# A two-helix minibinder on an HD domain-containing protein

The starting design was a 73-residue minibinder that laid two helices against its target, an HD domain-containing protein. Nothing here was measured: every structure and every effect on binding is a prediction.

Target sequence: MAVVLSRHSNQKIDLLKVIKMLLIHDLVEIDAGDIFLYDTSVSHTNTEAELSAAKRIFGLLPSEQADELILIWKEFETGETAESEFARAMDRFEPLLQNKSNNGGTWKEFNIPYEKVIEKKSIINEGSQVLWNYAKNLIDNSVEEGILQKGHDTI

Starting binder sequence: SRRRRRRRMFRRIRRRMKRLVMILLLFIGADGGDDDIEEQIQEVADELMKIFDRIMDELFRRDDDDDDRRRFQ

Here is the predicted structure of the unmutated complex.
């Protein structure tokens, strides 16, 4: 596999690692959430609980594969590599598509104004300027279509 | 129920995984991407989806065993 220059990233990235990060990221939340629902002990760090869940989940796999996936999961959570920055940008981008297709989705459910969406999603630009341009256009069009509202209060 | 809540979460996460793959492939295809990398991405995604299904089946199996032990002891 060659290193791929991505038009949707600020840096060269390994797209196979990106898709691995995206798909394994949510697996840990399944185990961590289930254990915390039945465990009354208090955890002061989500990172320790999530690492334990990752080891249990990926430990169902052959050890070489489990070790690979755990390292990739850690890289996604740390967010310091080009692959993790692009993967995290995609992770934040996807809900915008859902909210648009659901005529507001969580924007409507929680009464989120345009300015807050821009503020919370602009971090996508750190992972991909192209992806952010698409996201910005989607958000702006959502206001024009009436499914996202601008705030009236400026302080 | 716990089992019903887990199945809803499992289906939601699985649907999201499919959407993320589609989004990545659409961006690559829109740039006139290399068919080889698109095929490799799909192959990796398919393998991860099988791993996801195996893990979920194992987790549901362990929940059933725990419930059965409590009932019969």
């Amino acid at each position: 596999m060659a290193v791929v220059l991505s038009r949707h990233s600020n840096q060269k990235i390994d797209l196979l690692k990106v898709i691995k990060m995206l798909l394994i990221h949510d697996l840990v939340e399944i185990d961590a959430g289930d254990i915390f629902l039945y465990d009354t002990s208090v955890s002061h760090t989500n990172t320790e609980a999530e690492l334990s869940a990752a080891k249990r989940i990926f430990g169902l796999l052959p050890s070489e594969q489990a070790d690979e996936l755990i390292l990739i999961w850690k890289e996604f959570e740390t967010g310091e590599t080009a692959e993790s920055e692009f993967a995290r940008a995609m992770d934040r981008f996807e809900p915008l598509l859902q909210n648009k297709s659901n005529n507001g989705g969580t924007w409507k459910e929680f009464n989120i104004p345009y300015e807050k969406v821009i503020e919370k999603k602009s971090i996508i630009n750190e992972g991909s300027q192209v992806l952010w341009n698409y996201a910005k256009n989607l958000i702006d069009n959502s206001v024009e279509e009436g499914i996202l509202q601008k705030g009236h209060d400026t302080i | 129920s716990r089992r019903r809540r887990r199945r809803r979460m499992f289906r939601r996460i699985r649907r999201r995984m499919k959407r993320l793959v589609m989004i990545l492939l659409l961006f690559i295809g829109a740039d006139g991407g290399d068919d080889d990398i698109e095929e490799q991405i799909q192959e990796v995604a398919d393998e991860l989806m099988k791993i996801f299904d195996r893990i979920m089946d194992e987790l549901f199996r362990r929940d059933d065993d725990d419930d059965d032990r409590r009932r019969f002891q």

Helix 1 of the binder set I13, L20, I23, L24 and F27 along a largely nonpolar stretch of the target, while its R16 and R19 reached an acidic patch formed by target D26, D91 and E94. Helix 2 ran from target L16 past K20 and L23 to L60 and L61. Each step mutated the binder and was compared with the best design so far, which was replaced only when a variant ranked better.

## The nonpolar faces of the helices

Step 1 combined M9V and I55V, and computed binding went down sharply. V9 still touched target I30, as the methionine had, while in helix 2 the shorter V55 traded target I57 for L27 and L61. Binder R16 also lost its hydrogen bond to the backbone of target D91. The smaller side chains may have let the helices settle less snugly.

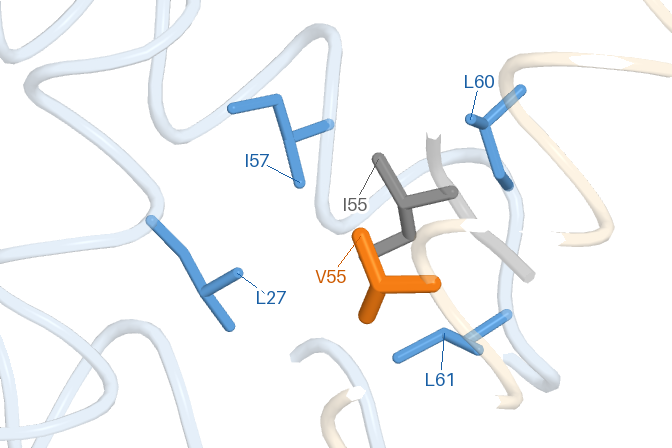
I55V is shown with target L27, I57, L60 and L61, the old side chain in gray, the new one in orange and the target's residues in blue. These views use one predicted model apiece and draw its polar contacts as dashes; the description keeps to bonds found in a majority of the models.

Step 2, with I13G, L20V and I41F, ranked far worse. Binder I13 had rested on target D26 and I30, L20 on L22 and E94, and I41 on L15, L16 and I19. The variant could not be placed reliably, so its contacts were unknown. Glycine removes a side chain and destabilizes helices, valine shortens the reach and phenylalanine adds bulk, so any of them could have contributed.

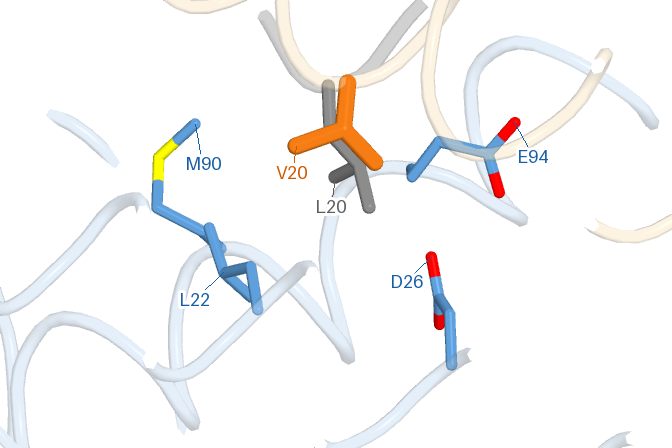
L20V is shown beside target L22, D26, M90 and E94.

In step 3, I13E and L24E were predicted to impair binding severely. No dependable binding mode emerged. The likely trouble was charge: one glutamate went in beside the target's acidic D26, and the other replaced a leucine lying on target I19 and M90, which offer a carboxylate no partner.

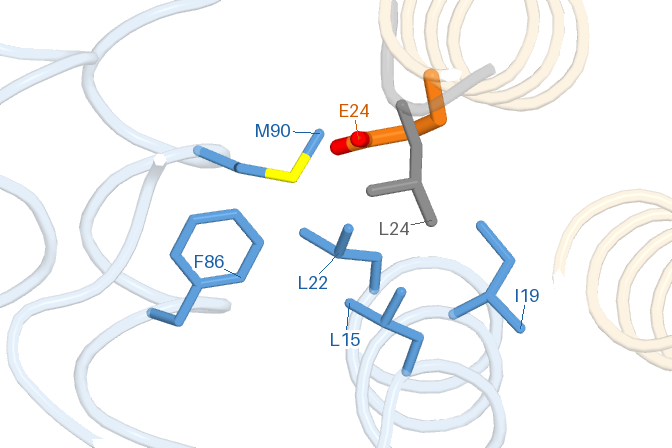
L24E, laid onto the earlier design's pose, is shown among target L15, I19, L22, F86 and M90.

Step 4 brought I13M, R19N and E58Y, and the predicted effect was strongly negative. M13 stayed on target D26 and I30, and Y58 on L60. Binder R19, however, had formed a salt bridge with target E94 and a hydrogen bond with Q98. The short, neutral N19 hydrogen-bonded to E94 and touched L97, but left Q98. The binder shifted, perhaps because that charged tether was gone.

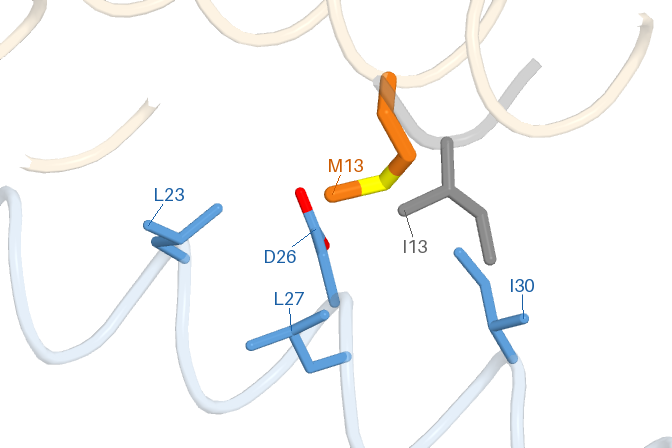
I13M is shown near target L23, D26, L27 and I30.

F27W and I51G, in step 5, were expected to reduce affinity greatly. Binder F27 had lain against target L131 and Y134, and I51 against L61 and Q65. The variant's position was too uncertain to read, but the larger ring may have fitted poorly, and glycine would have stripped packing from helix 2.

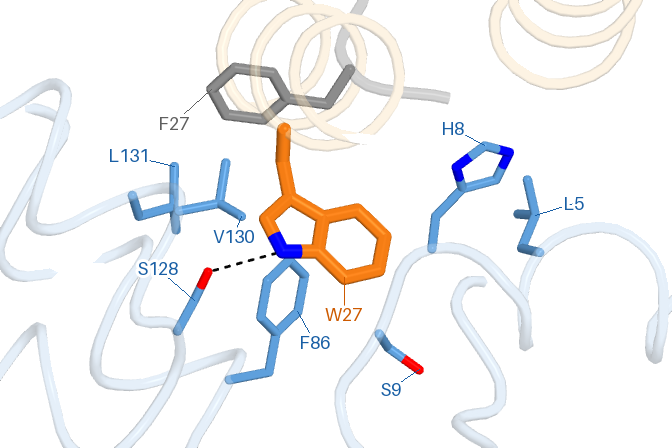
F27W is shown with nearby target residues including H8, F86, V130 and L131.

## The acidic patch and its surroundings

The starting design still led when step 6 introduced R16K, L20Y and I37T, which ranked much worse. Binder R16 had bridged target D26, D91 and E94, whereas K16 held only D26. Y20 kept the leucine's contacts and added target M90 and a hydrogen bond to D91, while T37 let go of target L16. Arginine's broad guanidinium group can engage several acids at once, and the tyrosine's gains apparently could not offset the losses.

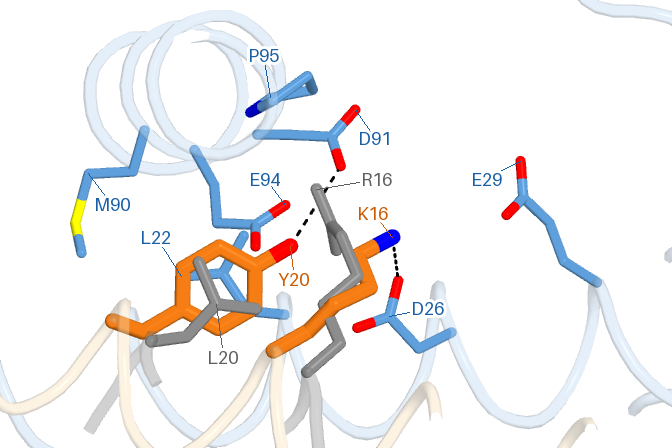
L20Y and R16K are shown with target residues including L22, D26, M90, D91 and E94.

Computed binding fell steeply in step 7, with I13K, R19M and F27H. No reliable complex was obtained. Methionine could not keep the salt bridge from binder position 19 to target E94, and lysine and histidine brought polarity to sites that had packed on target I30 and L131.

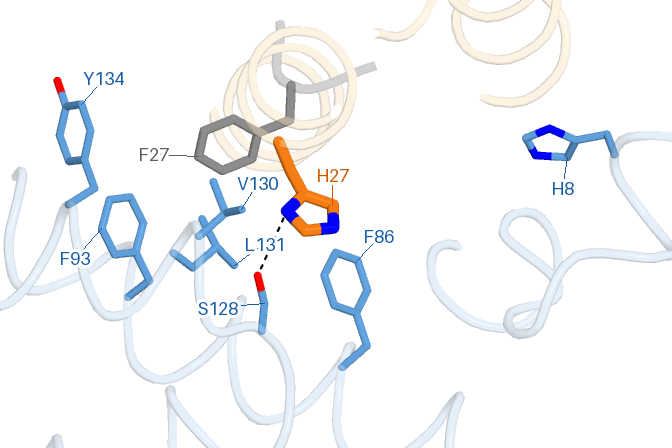
F27H is shown near target residues including F86, F93, L131 and Y134.

Step 8 made R5H, R6Y and F52I, and was predicted to impair binding. Binder position 5 only grazed the target before and after. Y6 gave up the arginine's salt bridge with target D34 and leaned on I30. In helix 2, F52 had covered target L27 and I30, but I52 met L23 instead, suggesting that the ring's reach was useful.

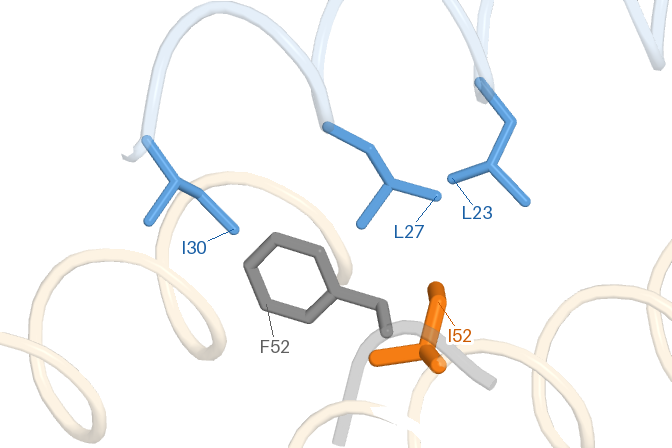
F52I is shown beside target L23, L27 and I30.

For step 9, L20M with I55F, the predicted effect was large and negative, and the binder's placement was unresolved. Binder L20 had sat on target L22 and E94, and I55 on I57. Both replacements were still hydrophobic, so shape may have mattered more than greasiness.

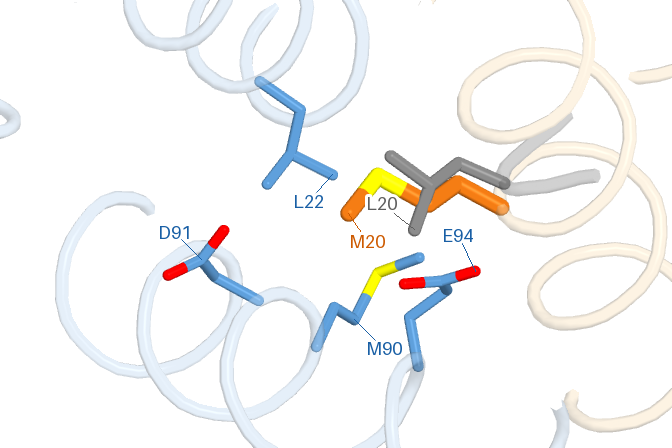
L20M is shown among target L22, M90, D91 and E94.

Step 10 paired F27L with I55M and also ranked far worse, with no trustworthy pose. Leucine lacks the flat ring that had met target L131 and Y134, and methionine is more flexible than the isoleucine that had met target I57. Every mutation at these two binder positions had fared badly, though none had been made alone.

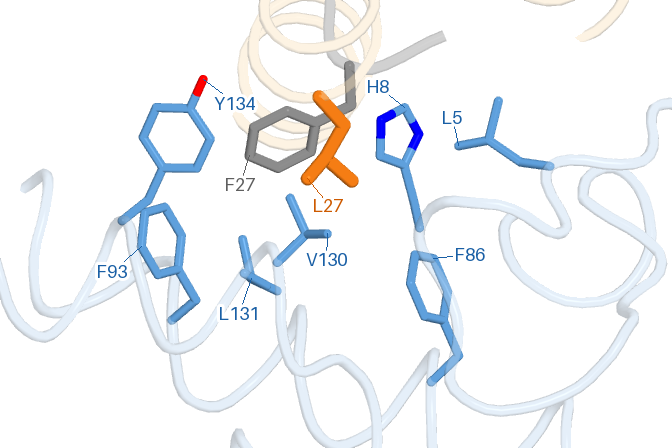
F27L is shown with target residues including H8, F93, L131 and Y134.

## The middle of helix 2 and the helix 1 contacts

In step 11, R5Y, E47L and L48M were expected to reduce affinity considerably. Binder R5 and E47 had only brushed target L37 and Q65, and their replacements made no lasting contact. M48 kept the leucine's hold on target K20 and L23 and added I24. Elsewhere, binder V21 and V44 slipped off target I19, and I37 off L16. The contacts at the mutated sites did not explain so large a drop.

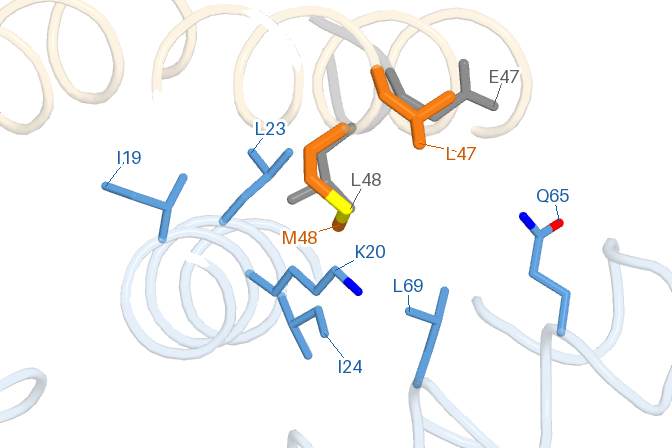
L48M and E47L are shown near target I19, K20, L23, I24, Q65 and L69.

With R16F, I28M and R62E in step 12, computed binding went far down. The variant found no convincing position. Binder I28 had touched target L15, and R62 had just skimmed L60. The strongest suspect was F16, an uncharged ring that could replace none of the arginine's salt bridges in the acidic patch.

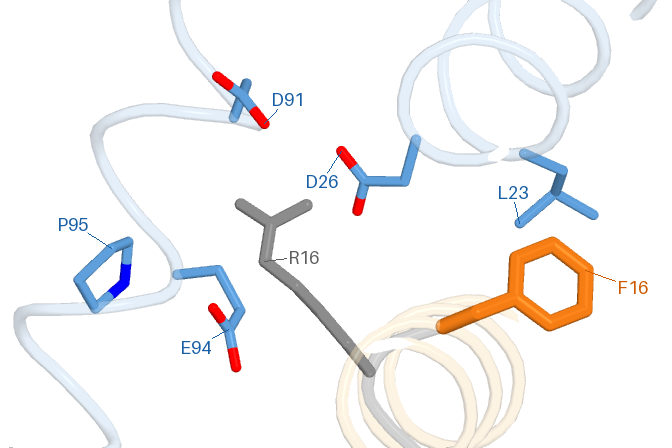
R16F, laid onto the earlier design's pose, is shown with target L23, D26, D91, E94 and P95.

Step 13, combining R2L, L20V and V44D, was predicted to impair binding heavily, and again the docking was uncertain. Binder R2 had made no stable contact, but V44 had packed on target I19 and K20. Even with that lysine nearby, an aspartate probably sat badly against I19, and V20 may have fallen short of target L22.

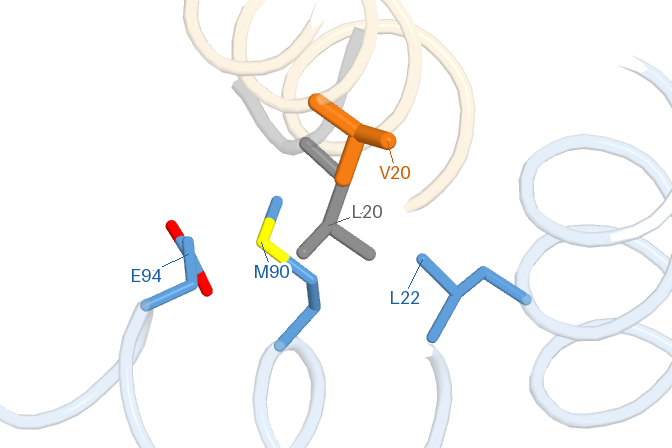
L20V is shown next to target L22, M90 and E94.

R2D and L48W ranked much worse in step 14, leaving no interpretable interface. Tryptophan's fused rings may have been too broad for the site by target K20 and L23. Binder position 2 had lain clear of the interface, but an effect of its reversed charge could not be excluded.

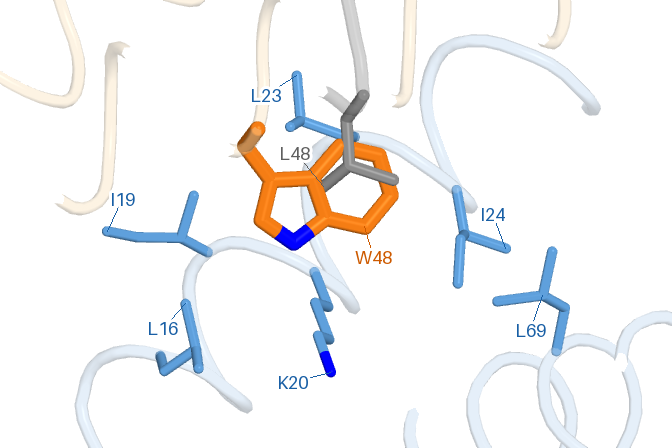
L48W is shown among target residues including K20, L23, I24 and L69.

Step 15 made R6K, R19K and I37V, with a strongly negative predicted effect. The original binder residues had engaged target D34, E94 with Q98, and L16, respectively. Although the mutations preserved charge and polarity, the binder could not be docked with confidence. Perhaps K19 could not span E94 and Q98, or V37 could not reach L16.

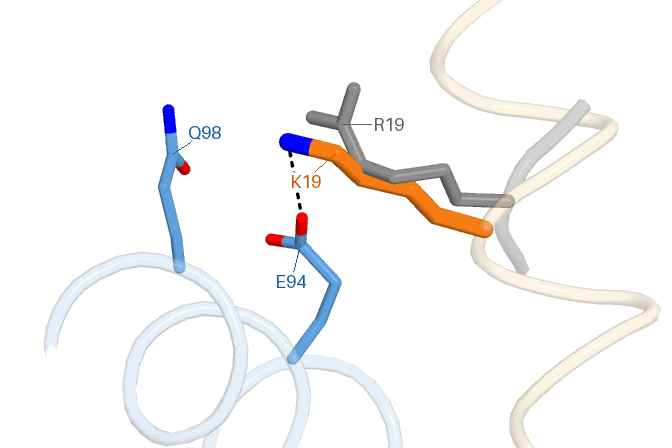
R19K is shown with target E94 and Q98.

Step 16, still working from the starting design, introduced I23L, L48M and D66E, and was predicted to improve binding. The binder's new L23 met the same target residues as the isoleucine: M90, F93, E94 and L97. M48 kept target L23 and gained I24 while leaving K20, and position 66 remained out of contact. Leucine favors helices more than isoleucine does, which may have helped, but the contacts gave no clear explanation. L48M had also been part of step 11, so its value remained uncertain. All three mutations were carried forward in the new best design so far.

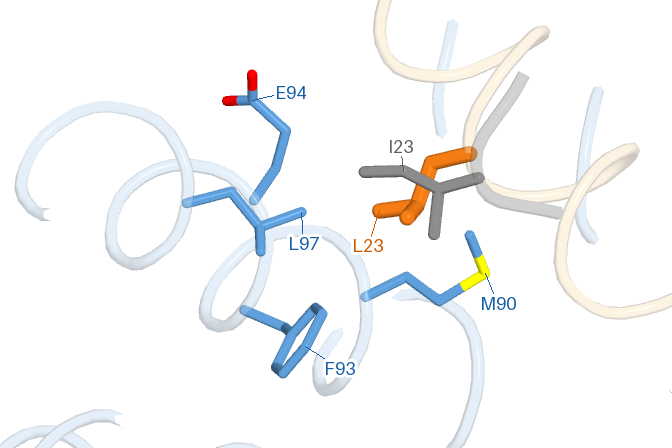
I23L is shown against target M90, F93, E94 and L97.

On that background, step 17 added R6K and M48Y, and computed binding went up. Binder R6 had already lost steady contact with the target, and K6 made none either. Y48 retained target L23 and I24, recovered K20 and reached L69. Elsewhere, binder R12 gained a salt bridge with target E29, and F27 gained packing and a backbone hydrogen bond with H8, while M17 left target D26 and I41 left L16. A single aromatic ring plausibly filled the site better, although the mutations were not separated. Both were kept.

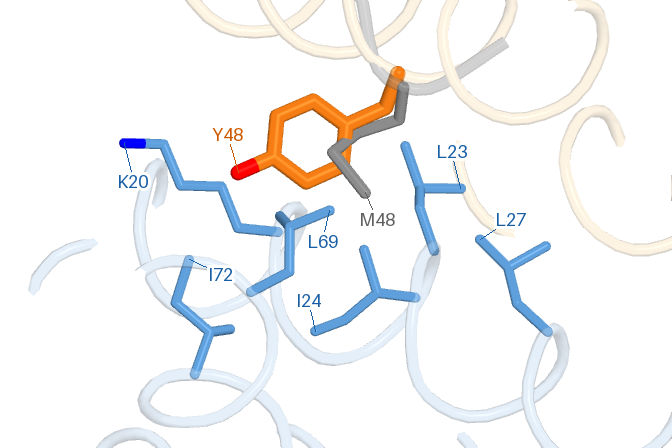
M48Y is shown among target K20, L23, I24, L27, L69 and I72.

## The whole interface

The design from step 17 was the best overall. It carried R6K, I23L, L48Y and D66E, ranked better than the start and had a confidently predicted interface.

Final binder sequence: SRRRRKRRMFRRIRRRMKRLVMLLLLFIGADGGDDDIEEQIQEVADEYMKIFDRIMDELFRRDDDEDDRRRFQ

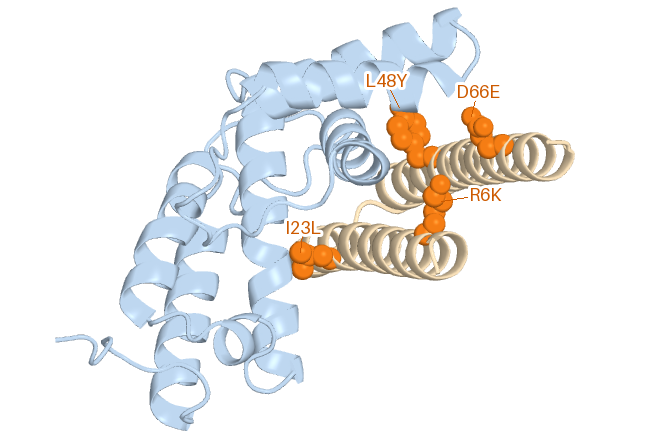
The final complex is shown with the target in pale blue, the binder in pale orange and the side chains that differ from the start as orange spheres.

Because mutations always came in groups, the preferences at individual positions are inferences. On helix 1, the predictions favor arginine at binder positions 16 and 19, facing target D26, D91, E94 and Q98. Around them, they favor closely fitting hydrophobic residues: I13 on target I30, L20 on L22, leucine at 23 on M90, F93 and L97, L24 on I19 and M90, and F27 on H8 and L131.

On helix 2, they favor binder I37, I41 and V44 over target L16 and I19, and tyrosine at 48 across target K20, L23, I24 and L69. Further along, they favor binder F52 on target L27 and I30, with I51 and I55 near target L61.

The predictions argue against glycine or acidic residues at these packing sites, against tryptophan at binder positions 27 and 48, and against replacing either central arginine, even with lysine.